User: The target is bacterial integration host factor subunit beta: MIKKEMISRISEEVNLSQKDVKKVLQGVFDNIKSSLIKGERVELRNFGVFKLRTRRERKRRNPRTGEGVLVPAHKVVVFKPARTLRKRVK

The starting minibinder is: SEAEKELEELTKKLEKLEEEFVKSLDNAKSRSEKIEALVDFLEEFSKAMDEYLDNADIGDSDKAWKKADELTEILLIFRTYAMILKAKQ

In silico complex, binder last:
């Protein structure tokens, strides 16, 4: 819902079809994800940083058996927006 | 399941943030005010996503990966809109 509305607003601002806007954004995201999987950090100056964040290995109880279960470490993609959008001048 | 319950809770929190954002955007009278609303939303959305990923005991890493990808794409789209508005100031 909200994603579609933002694509529509972007489409209006840049005078491109929603289809074309969606394709460009998907292409950017796919390339960022591919770079991160290769172990590369993706930083876009004044936009933000895409990085892989590692969740630690954890010990949990299996709710069905009561046995301890080791939850392995895993990685997720996160985006940290740059603060500079608020500080346009200064 | 517990993972599904936690995902539902995140979804409700994000829907509330989206609703607040739409109100702020509709009330904004300048590109600066729209940018402020977008920055506020991006910060709160990213915080909620980080809290979910830090605290969720997800037994299925494929679902966690898919959800994280979906949320990250939303952040990209919203940040792109903010940058377009900033460029037009």
């Amino acid at each position: 819902m909200i994603k579609k509305e933002m694509i529509s607003r972007i489409s209006e601002e840049v005078n491109l079809s929603q289809k074309d806007v969606k394709k460009v954004l998907q292409g950017v995201f796919d390339n960022i994800k591919s770079s991160l999987i290769k172990g590369e950090r993706v930083e876009l100056r004044n936009f933000g940083v895409f990085k892989l964040r590692t969740r630690r290995e954890r010990k949990r109880r299996n709710p069905r058996t009561g046995e301890g279960v080791l939850v392995p470490a895993h990685k997720v993609v996160v985006f940290k927006p740059a603060r500079t959008l608020r500080k346009r001048v200064k | 399941s517990e993972a599904e319950k936690e995902l539902e809770e995140l979804t409700k929190k994000l829907e509330k943030l989206e609703e607040e954002f739409v109100k702020s955007l509709d009330n904004a009278k300048s590109r600066s005010e729209k940018i402020e609303a977008l920055v506020d939303f991006l910060e709160e959305f990213s915080k909620a996503m980080d809290e979910y990923l830090d605290n969720a005991d997800i037994g299925d890493s494929d679902k966690a990966w898919k959800k994280a990808d979906e949320l990250t794409e939303i952040l990209l789209i919203f940040r792109t809109y903010a940058m377009i508005l900033k460029a037009k100031q």

Expert: All structures and binding outcomes here are computed predictions, not measurements.

User: Is this binder improved by mutating its arginine 79 to methionine?

Expert: It appears so, in the prediction. Arg79, on the binder's third helix, hydrogen-bonds to the target's backbone at Asn46, Phe47 and Ala82. Methionine gives up those bonds and nestles against target Leu44, Phe50 and Phe79. This oily pocket probably suits an uncharged side chain better. The variant becomes the running best.

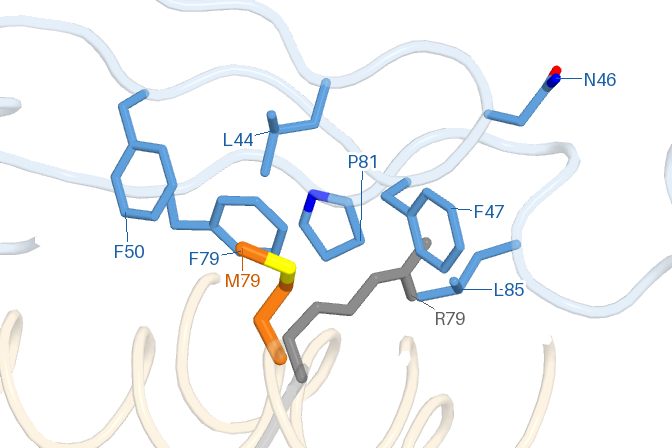
Arginine 79 to methionine near target Leu44, Phe50 and Phe79, with the old side chain gray, the new one orange and target residues blue. Throughout, dashed lines are the polar contacts of just the one model drawn; only those that persist from model to model count as bonds in the text.

User: What are alanine 56 to threonine, isoleucine 58 to leucine and leucine 76 to glutamine likely to do to binding?

Expert: Likely nothing, going by the prediction, so they are dropped. The two loop positions lose their hold on target Arg55. Gln76 keeps target Phe29 but loses Val28 and Phe50. These losses don't explain the unchanged outcome.

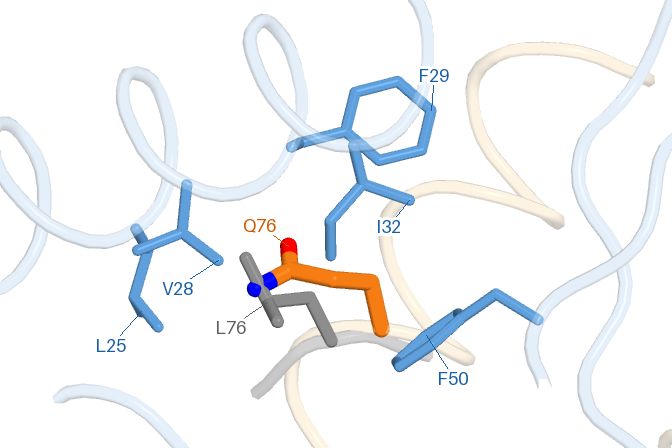
Leucine 76 to glutamine near target Val28, Phe29 and Phe50.

User: Would swapping the running best for a variant with valine 22 to leucine, isoleucine 74 to aspartate and leucine 76 to phenylalanine improve our hit?

Expert: Yes, a predicted improvement, and all three carry forward. Phe76 adds target Leu25 and Phe47 to leucine's contacts, Leu22 sits more firmly on target Ile2, and Asp74 grazes target Lys3. Fuller hydrophobic packing may explain the gain, though no mutation is isolated.

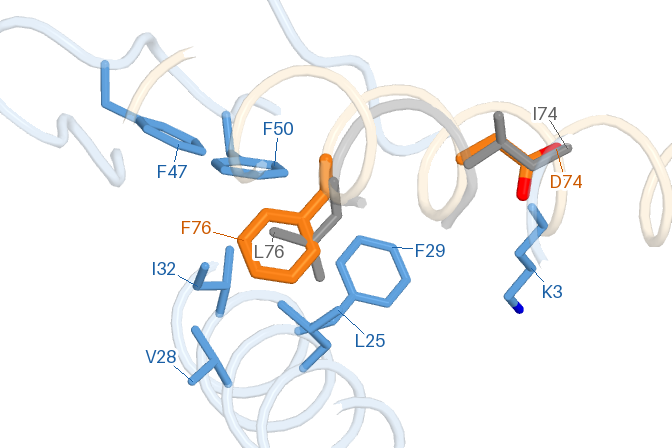
Leucine 76 to phenylalanine and isoleucine 74 to aspartate near target Lys3, Leu25, Phe29 and Phe47.

User: Is the binder improved by leucine 22 to valine, aspartate 40 to glycine, leucine 42 to isoleucine and lysine 86 to tyrosine?

Expert: It appears not; predicted binding holds level, and none is kept. Gly40 loses a salt bridge to target Arg86, while Val22 and Ile42 loosen on target Ile2 and Pro81. Tyr86 lies against target Leu85 and Arg88, perhaps compensating.

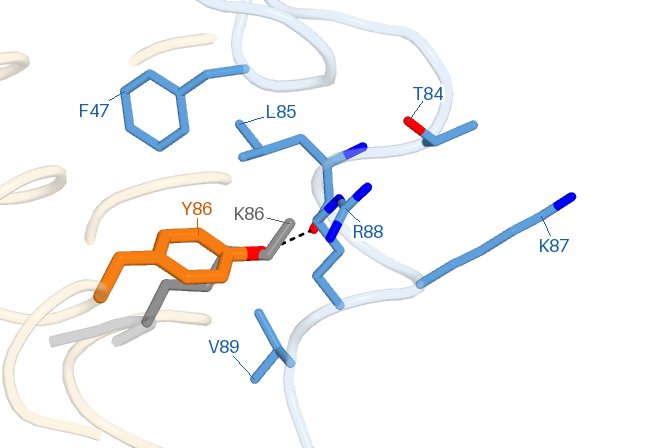
Lysine 86 to tyrosine near target Leu85 and Arg88.

User: What are phenylalanine 21 to leucine, phenylalanine 76 to methionine, methionine 79 to arginine and threonine 80 to serine likely to do?

Expert: Likely diminish predicted binding greatly, leaving no reliable bound structure. The mutations remove rings from target Ile2, Met6 and the Phe29 patch, trim the side chain on target Leu25, and return a charge to the oily pocket. Their separate costs are unknown.

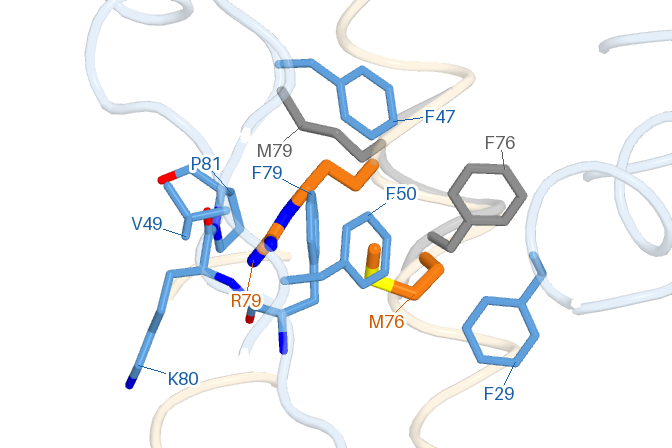
Phenylalanine 76 to methionine and methionine 79 to arginine, overlaid on the earlier pose near target Phe29, Phe47 and Phe79.

User: Would a variant with serine 24 to lysine, valine 39 to alanine, lysine 47 to aspartate and threonine 72 to asparagine improve on the running best?

Expert: Yes, a predicted improvement, and it takes over. Asp47 gains a salt bridge to target Arg83, and Asn72 hydrogen-bonds to the target strand's backbone at Phe79, where threonine bonded at Val77. Both could help. Ala39 retains target Leu85 and Arg86, while Lys24 makes no lasting contact.

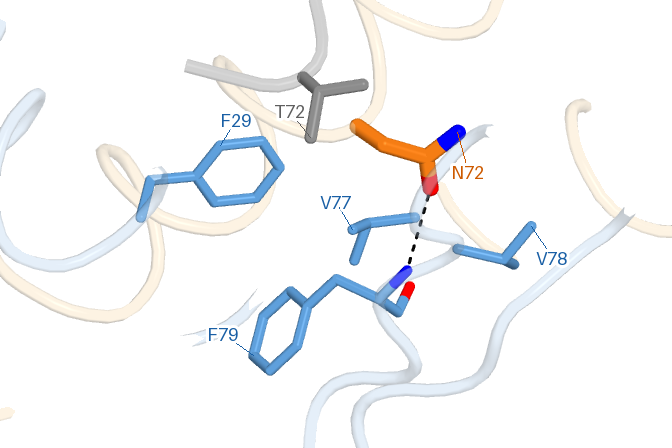
Threonine 72 to asparagine beside target Val77, Val78 and Phe79.

User: Is the binder improved by lysine 12 to glutamate, aspartate 50 to glutamate and phenylalanine 78 to tyrosine?

Expert: It appears not; predicted binding worsens. Glu50 still pairs with target Lys80, Tyr78 still covers target Ile2 and Met6, and position 12 stays off the interface. Binder Glu73 loses its salt bridge to target Lys3 as Asp74 gains one, so the contacts offer no clear cause.

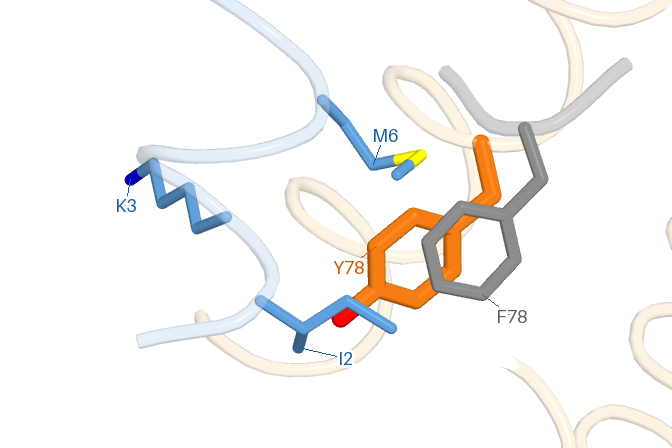
Phenylalanine 78 to tyrosine near target Ile2, Lys3 and Met6.

User: What's the likely effect of leucine 22 to methionine, alanine 39 to tryptophan, serine 46 to glycine and phenylalanine 76 to glutamine?

Expert: Binding is predicted to be much weaker. Met22 and Trp39 reach additional target residues, but Gly46 leaves target Pro81 and Gln76 retains only Phe29 of the ring's hydrophobic partners. Losing that ring may matter, though glutamine was tolerated in place of leucine, and the other mutations could contribute.

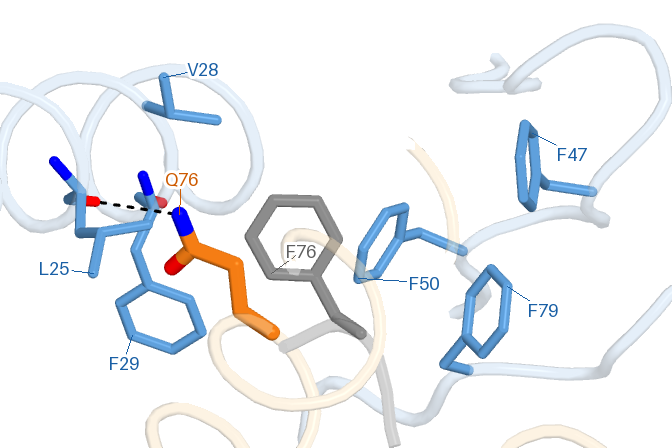
Phenylalanine 76 to glutamine near target Leu25, Phe29, Phe47 and Phe50.

User: Would switching to lysine 34 to leucine, glutamate 73 to phenylalanine and phenylalanine 78 to leucine improve our hit?

Expert: No, a large predicted setback, with no dependable pose. Leu34 removes a positive charge near target Arg9, which seems harmless. However, Phe73 cannot form glutamate's salt bridge to target Lys3, and Leu78 offers target Ile2 and Met6 less surface.

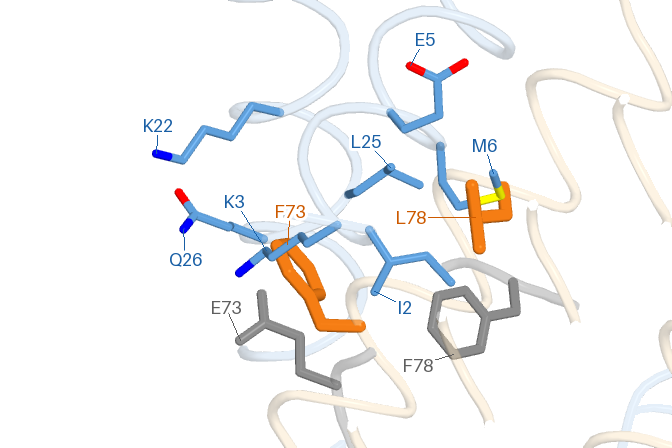
Glutamate 73 to phenylalanine and phenylalanine 78 to leucine, overlaid on the earlier pose near target Ile2, Lys3 and Met6.

User: Is the binder improved by glutamate 43 to isoleucine, glutamate 73 to methionine, aspartate 74 to tyrosine and methionine 79 to glutamine?

Expert: It appears not; predicted binding worsens sharply, and the docking is again uncertain. Three acids facing target Arg86 and Lys3 disappear, and a polar amide replaces methionine beside target Phe47 and Phe79. Either kind of change could be responsible.

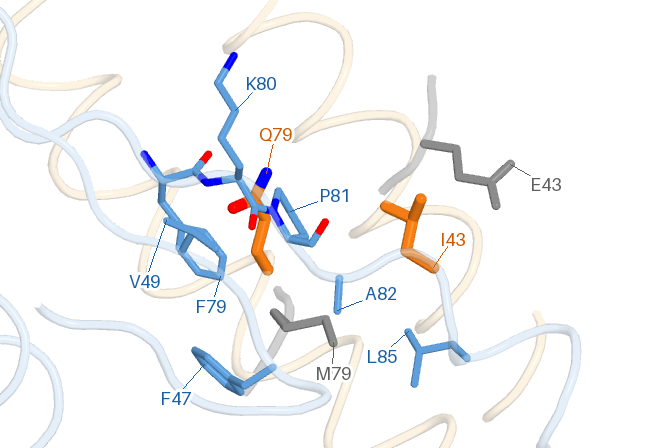
Methionine 79 to glutamine and glutamate 43 to isoleucine, overlaid on the earlier pose near target Phe47, Phe79 and Leu85.

User: What are leucine 25 to alanine, alanine 39 to tyrosine and asparagine 72 to serine likely to do?

Expert: Likely diminish binding, as modelled. Ala25 scarcely reaches target Arg9, and Tyr39 finds no partners beyond alanine's. Ser72 bonds to the target backbone at Val77 instead of Phe79 and stops packing against that strand. The shorter side chains may leave a looser fit.

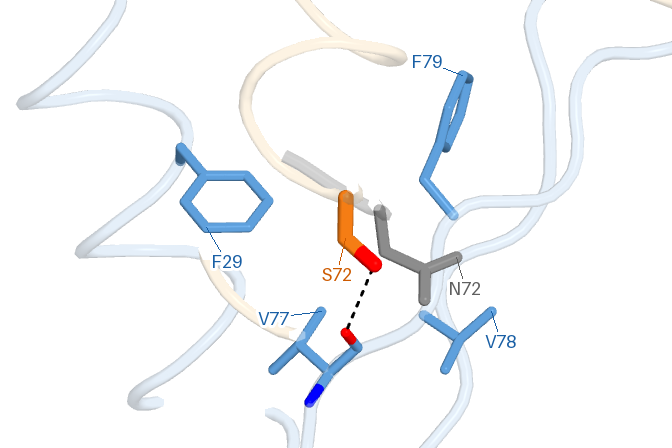
Asparagine 72 to serine near target Phe29, Val77 and Phe79.

User: Would a variant with aspartate 62 to tyrosine, leucine 75 to glutamine and leucine 85 to asparagine beat the running best?

Expert: No, a large predicted setback, and the binder shifts position. Gln75 trades packing on target Phe79 and Pro81 for a backbone hydrogen bond, Asn85 only brushes target Glu13, and Tyr62 finds no stable partner. Replacing two leucines with polar groups plausibly unsettles the third helix.

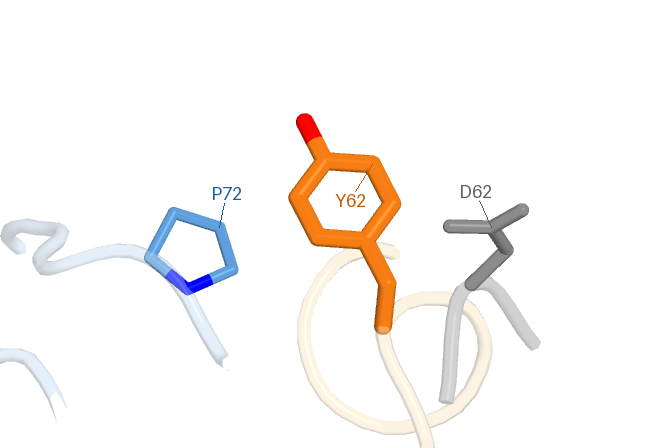
Aspartate 62 to tyrosine near target Pro72, with the old binder overlaid on the new pose.

User: Is the binder improved by aspartate 50 to glutamate, alanine 68 to leucine and phenylalanine 78 to tyrosine?

Expert: It appears so, and this predicted gain makes it the running best. Glu50 and Tyr78 keep their target partners, while Leu68 loses alanine's faint contact with target Val76. The binder's loop residue Asp60 newly engages target Arg55 and Arg58. Glu50 and Tyr78 also featured in a variant predicted to bind less well, so the difference lies in adding Leu68 or retaining Lys12, perhaps acting indirectly.

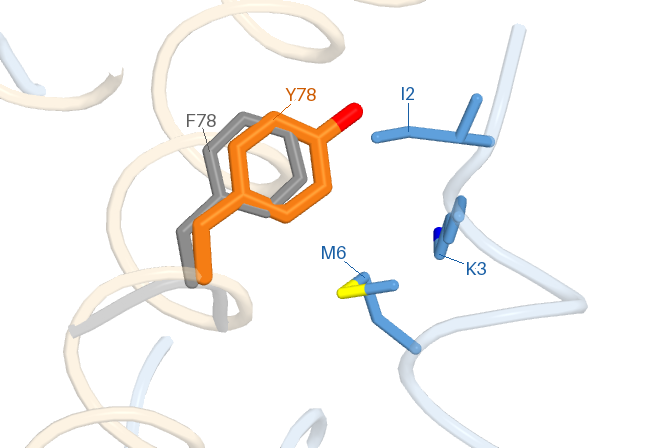
Phenylalanine 78 to tyrosine beside target Ile2, Lys3 and Met6.

User: What's the likely effect of phenylalanine 21 to valine, leucine 22 to valine, serine 46 to tryptophan and glutamate 73 to histidine?

Expert: Likely a steep loss of predicted binding. Trp46 spreads across target Val78 to Pro81, and Val22 still meets target Ile2. But Val21 hardly reaches target Ile2 and Met6, and His73 exchanges the salt bridge to target Lys3 for a hydrogen bond to Gln26. The new contacts apparently cannot compensate.

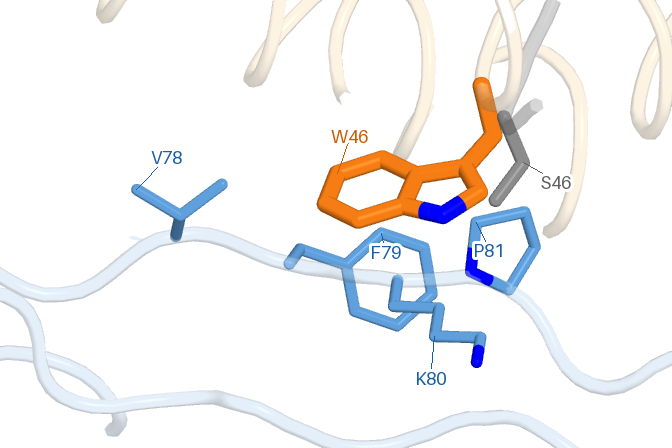
Serine 46 to tryptophan beside target Val78, Phe79, Lys80 and Pro81.

User: Would swapping the running best for the arginine 31 to lysine variant improve our hit?

Expert: No, it's predicted to be a lateral change, so arginine stays. Lysine loses the salt bridge to target Glu13, suggesting that this pairing contributes little.

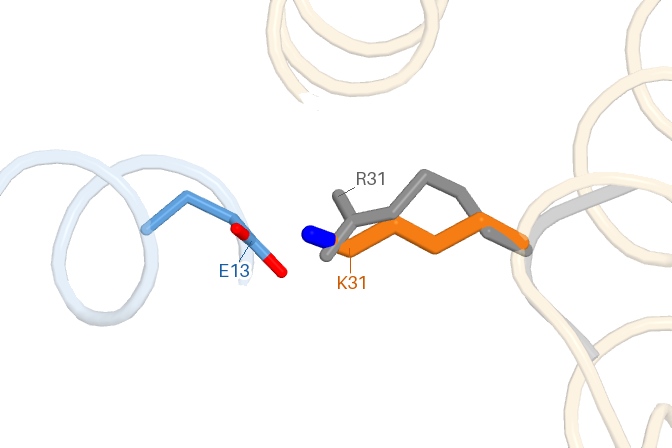
Arginine 31 to lysine near target Glu13.

User: Is the binder improved by isoleucine 35 to lysine?

Expert: It appears not; predicted binding worsens greatly. Ile35, on the second helix, rests against target Leu85, whereas lysine only skims Leu85 and Val89. This lone mutation suggests that a positive charge is a poor substitute at a hydrophobic spot surrounded by basic target residues.

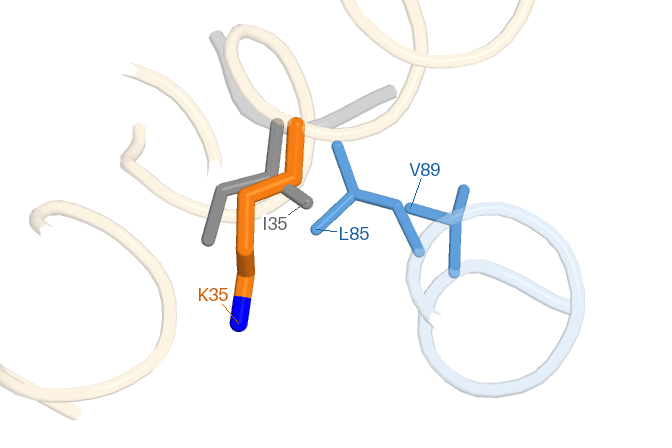
Isoleucine 35 to lysine near target Leu85 and Val89.

User: What are glutamate 18 to arginine, glutamate 43 to leucine and lysine 86 to glutamate likely to do?

Expert: Likely diminish computed binding greatly. Arg18 loses a backbone hydrogen bond to target Met1, and Leu43 loses the salt bridge to target Arg86. Glu86 pairs with target Arg88 but gives up backbone bonds to Leu85 and Lys87. One new charge pair seemingly cannot replace all that.

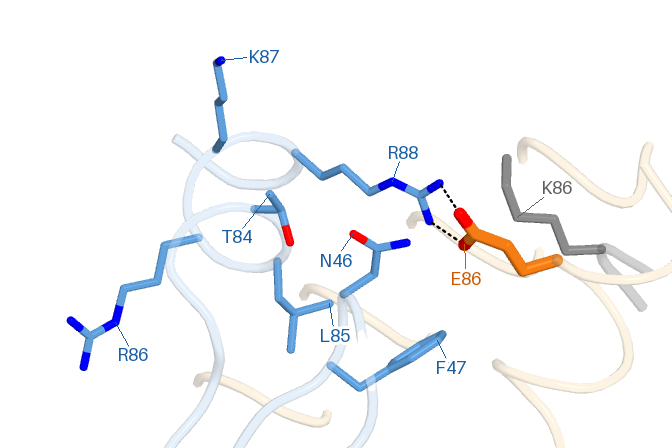
Lysine 86 to glutamate near target Leu85, Lys87 and Arg88.

User: Would a variant with tryptophan 65 to tyrosine, glutamate 73 to aspartate and alanine 82 to valine improve our hit?

Expert: No, a large predicted setback. Tyr65 keeps target His74 and Val76 but loses Arg53, Thr54 and Arg55. The shorter Asp73 pairs with target Lys33 instead of Lys3, while Val82 adds target Phe47. Reduced reach at 65 and 73 is a plausible cause.

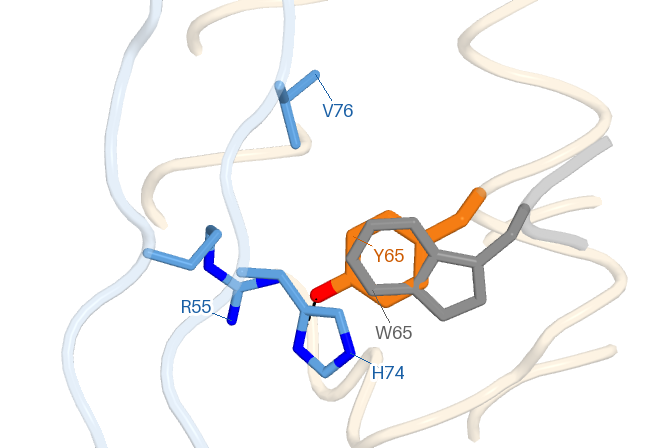
Tryptophan 65 to tyrosine near target Arg55, His74 and Val76, with the old binder overlaid on the new pose.

User: Which design is best overall, and what does this target want?

Expert: The best comes from the step that introduced Glu50, Leu68 and Tyr78, and its predicted binding is far better than the start's: SEAEKELEELTKKLEKLEEEFLKKLDNAKSRSEKIEALADFLEEFSDAMEEYLDNADIGDSDKAWKKLDELNEDLFIYMTYAMILKAKQ

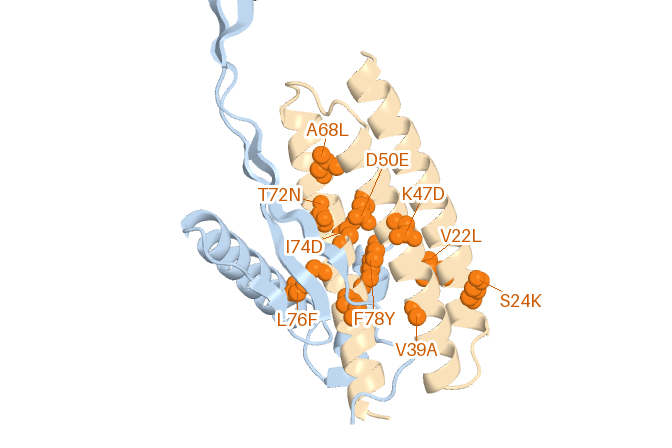
The final complex, with the target pale blue, the binder pale orange and side chains that differ from the start as orange spheres.

The predictions favor a hydrophobic center: binder Met79, Phe76 and Leu75 against the target's Phe29, Phe47, Phe50 and Phe79, with Ile35 on target Leu85. They also favor aromatic rings at binder 21 and 78 over target Ile2 and Met6, Trp65 across the target's strands, and Asn72 bonding to their backbone.

Around that center, they favor binder acids facing the target's positive charges: Glu73 with Lys3, Glu43 with Arg86, Asp47 with Arg83 and Glu50 with Lys80. The salt bridges from binder Arg31 and Asp40 look more dispensable.

They argue against positive charges at binder 35 and 79, polar replacements in the hydrophobic center, smaller side chains in place of the rings, and replacing Glu73. Only the conclusions about 31, 35 and 79 rest on single mutations; the others are inferred from mutations made together.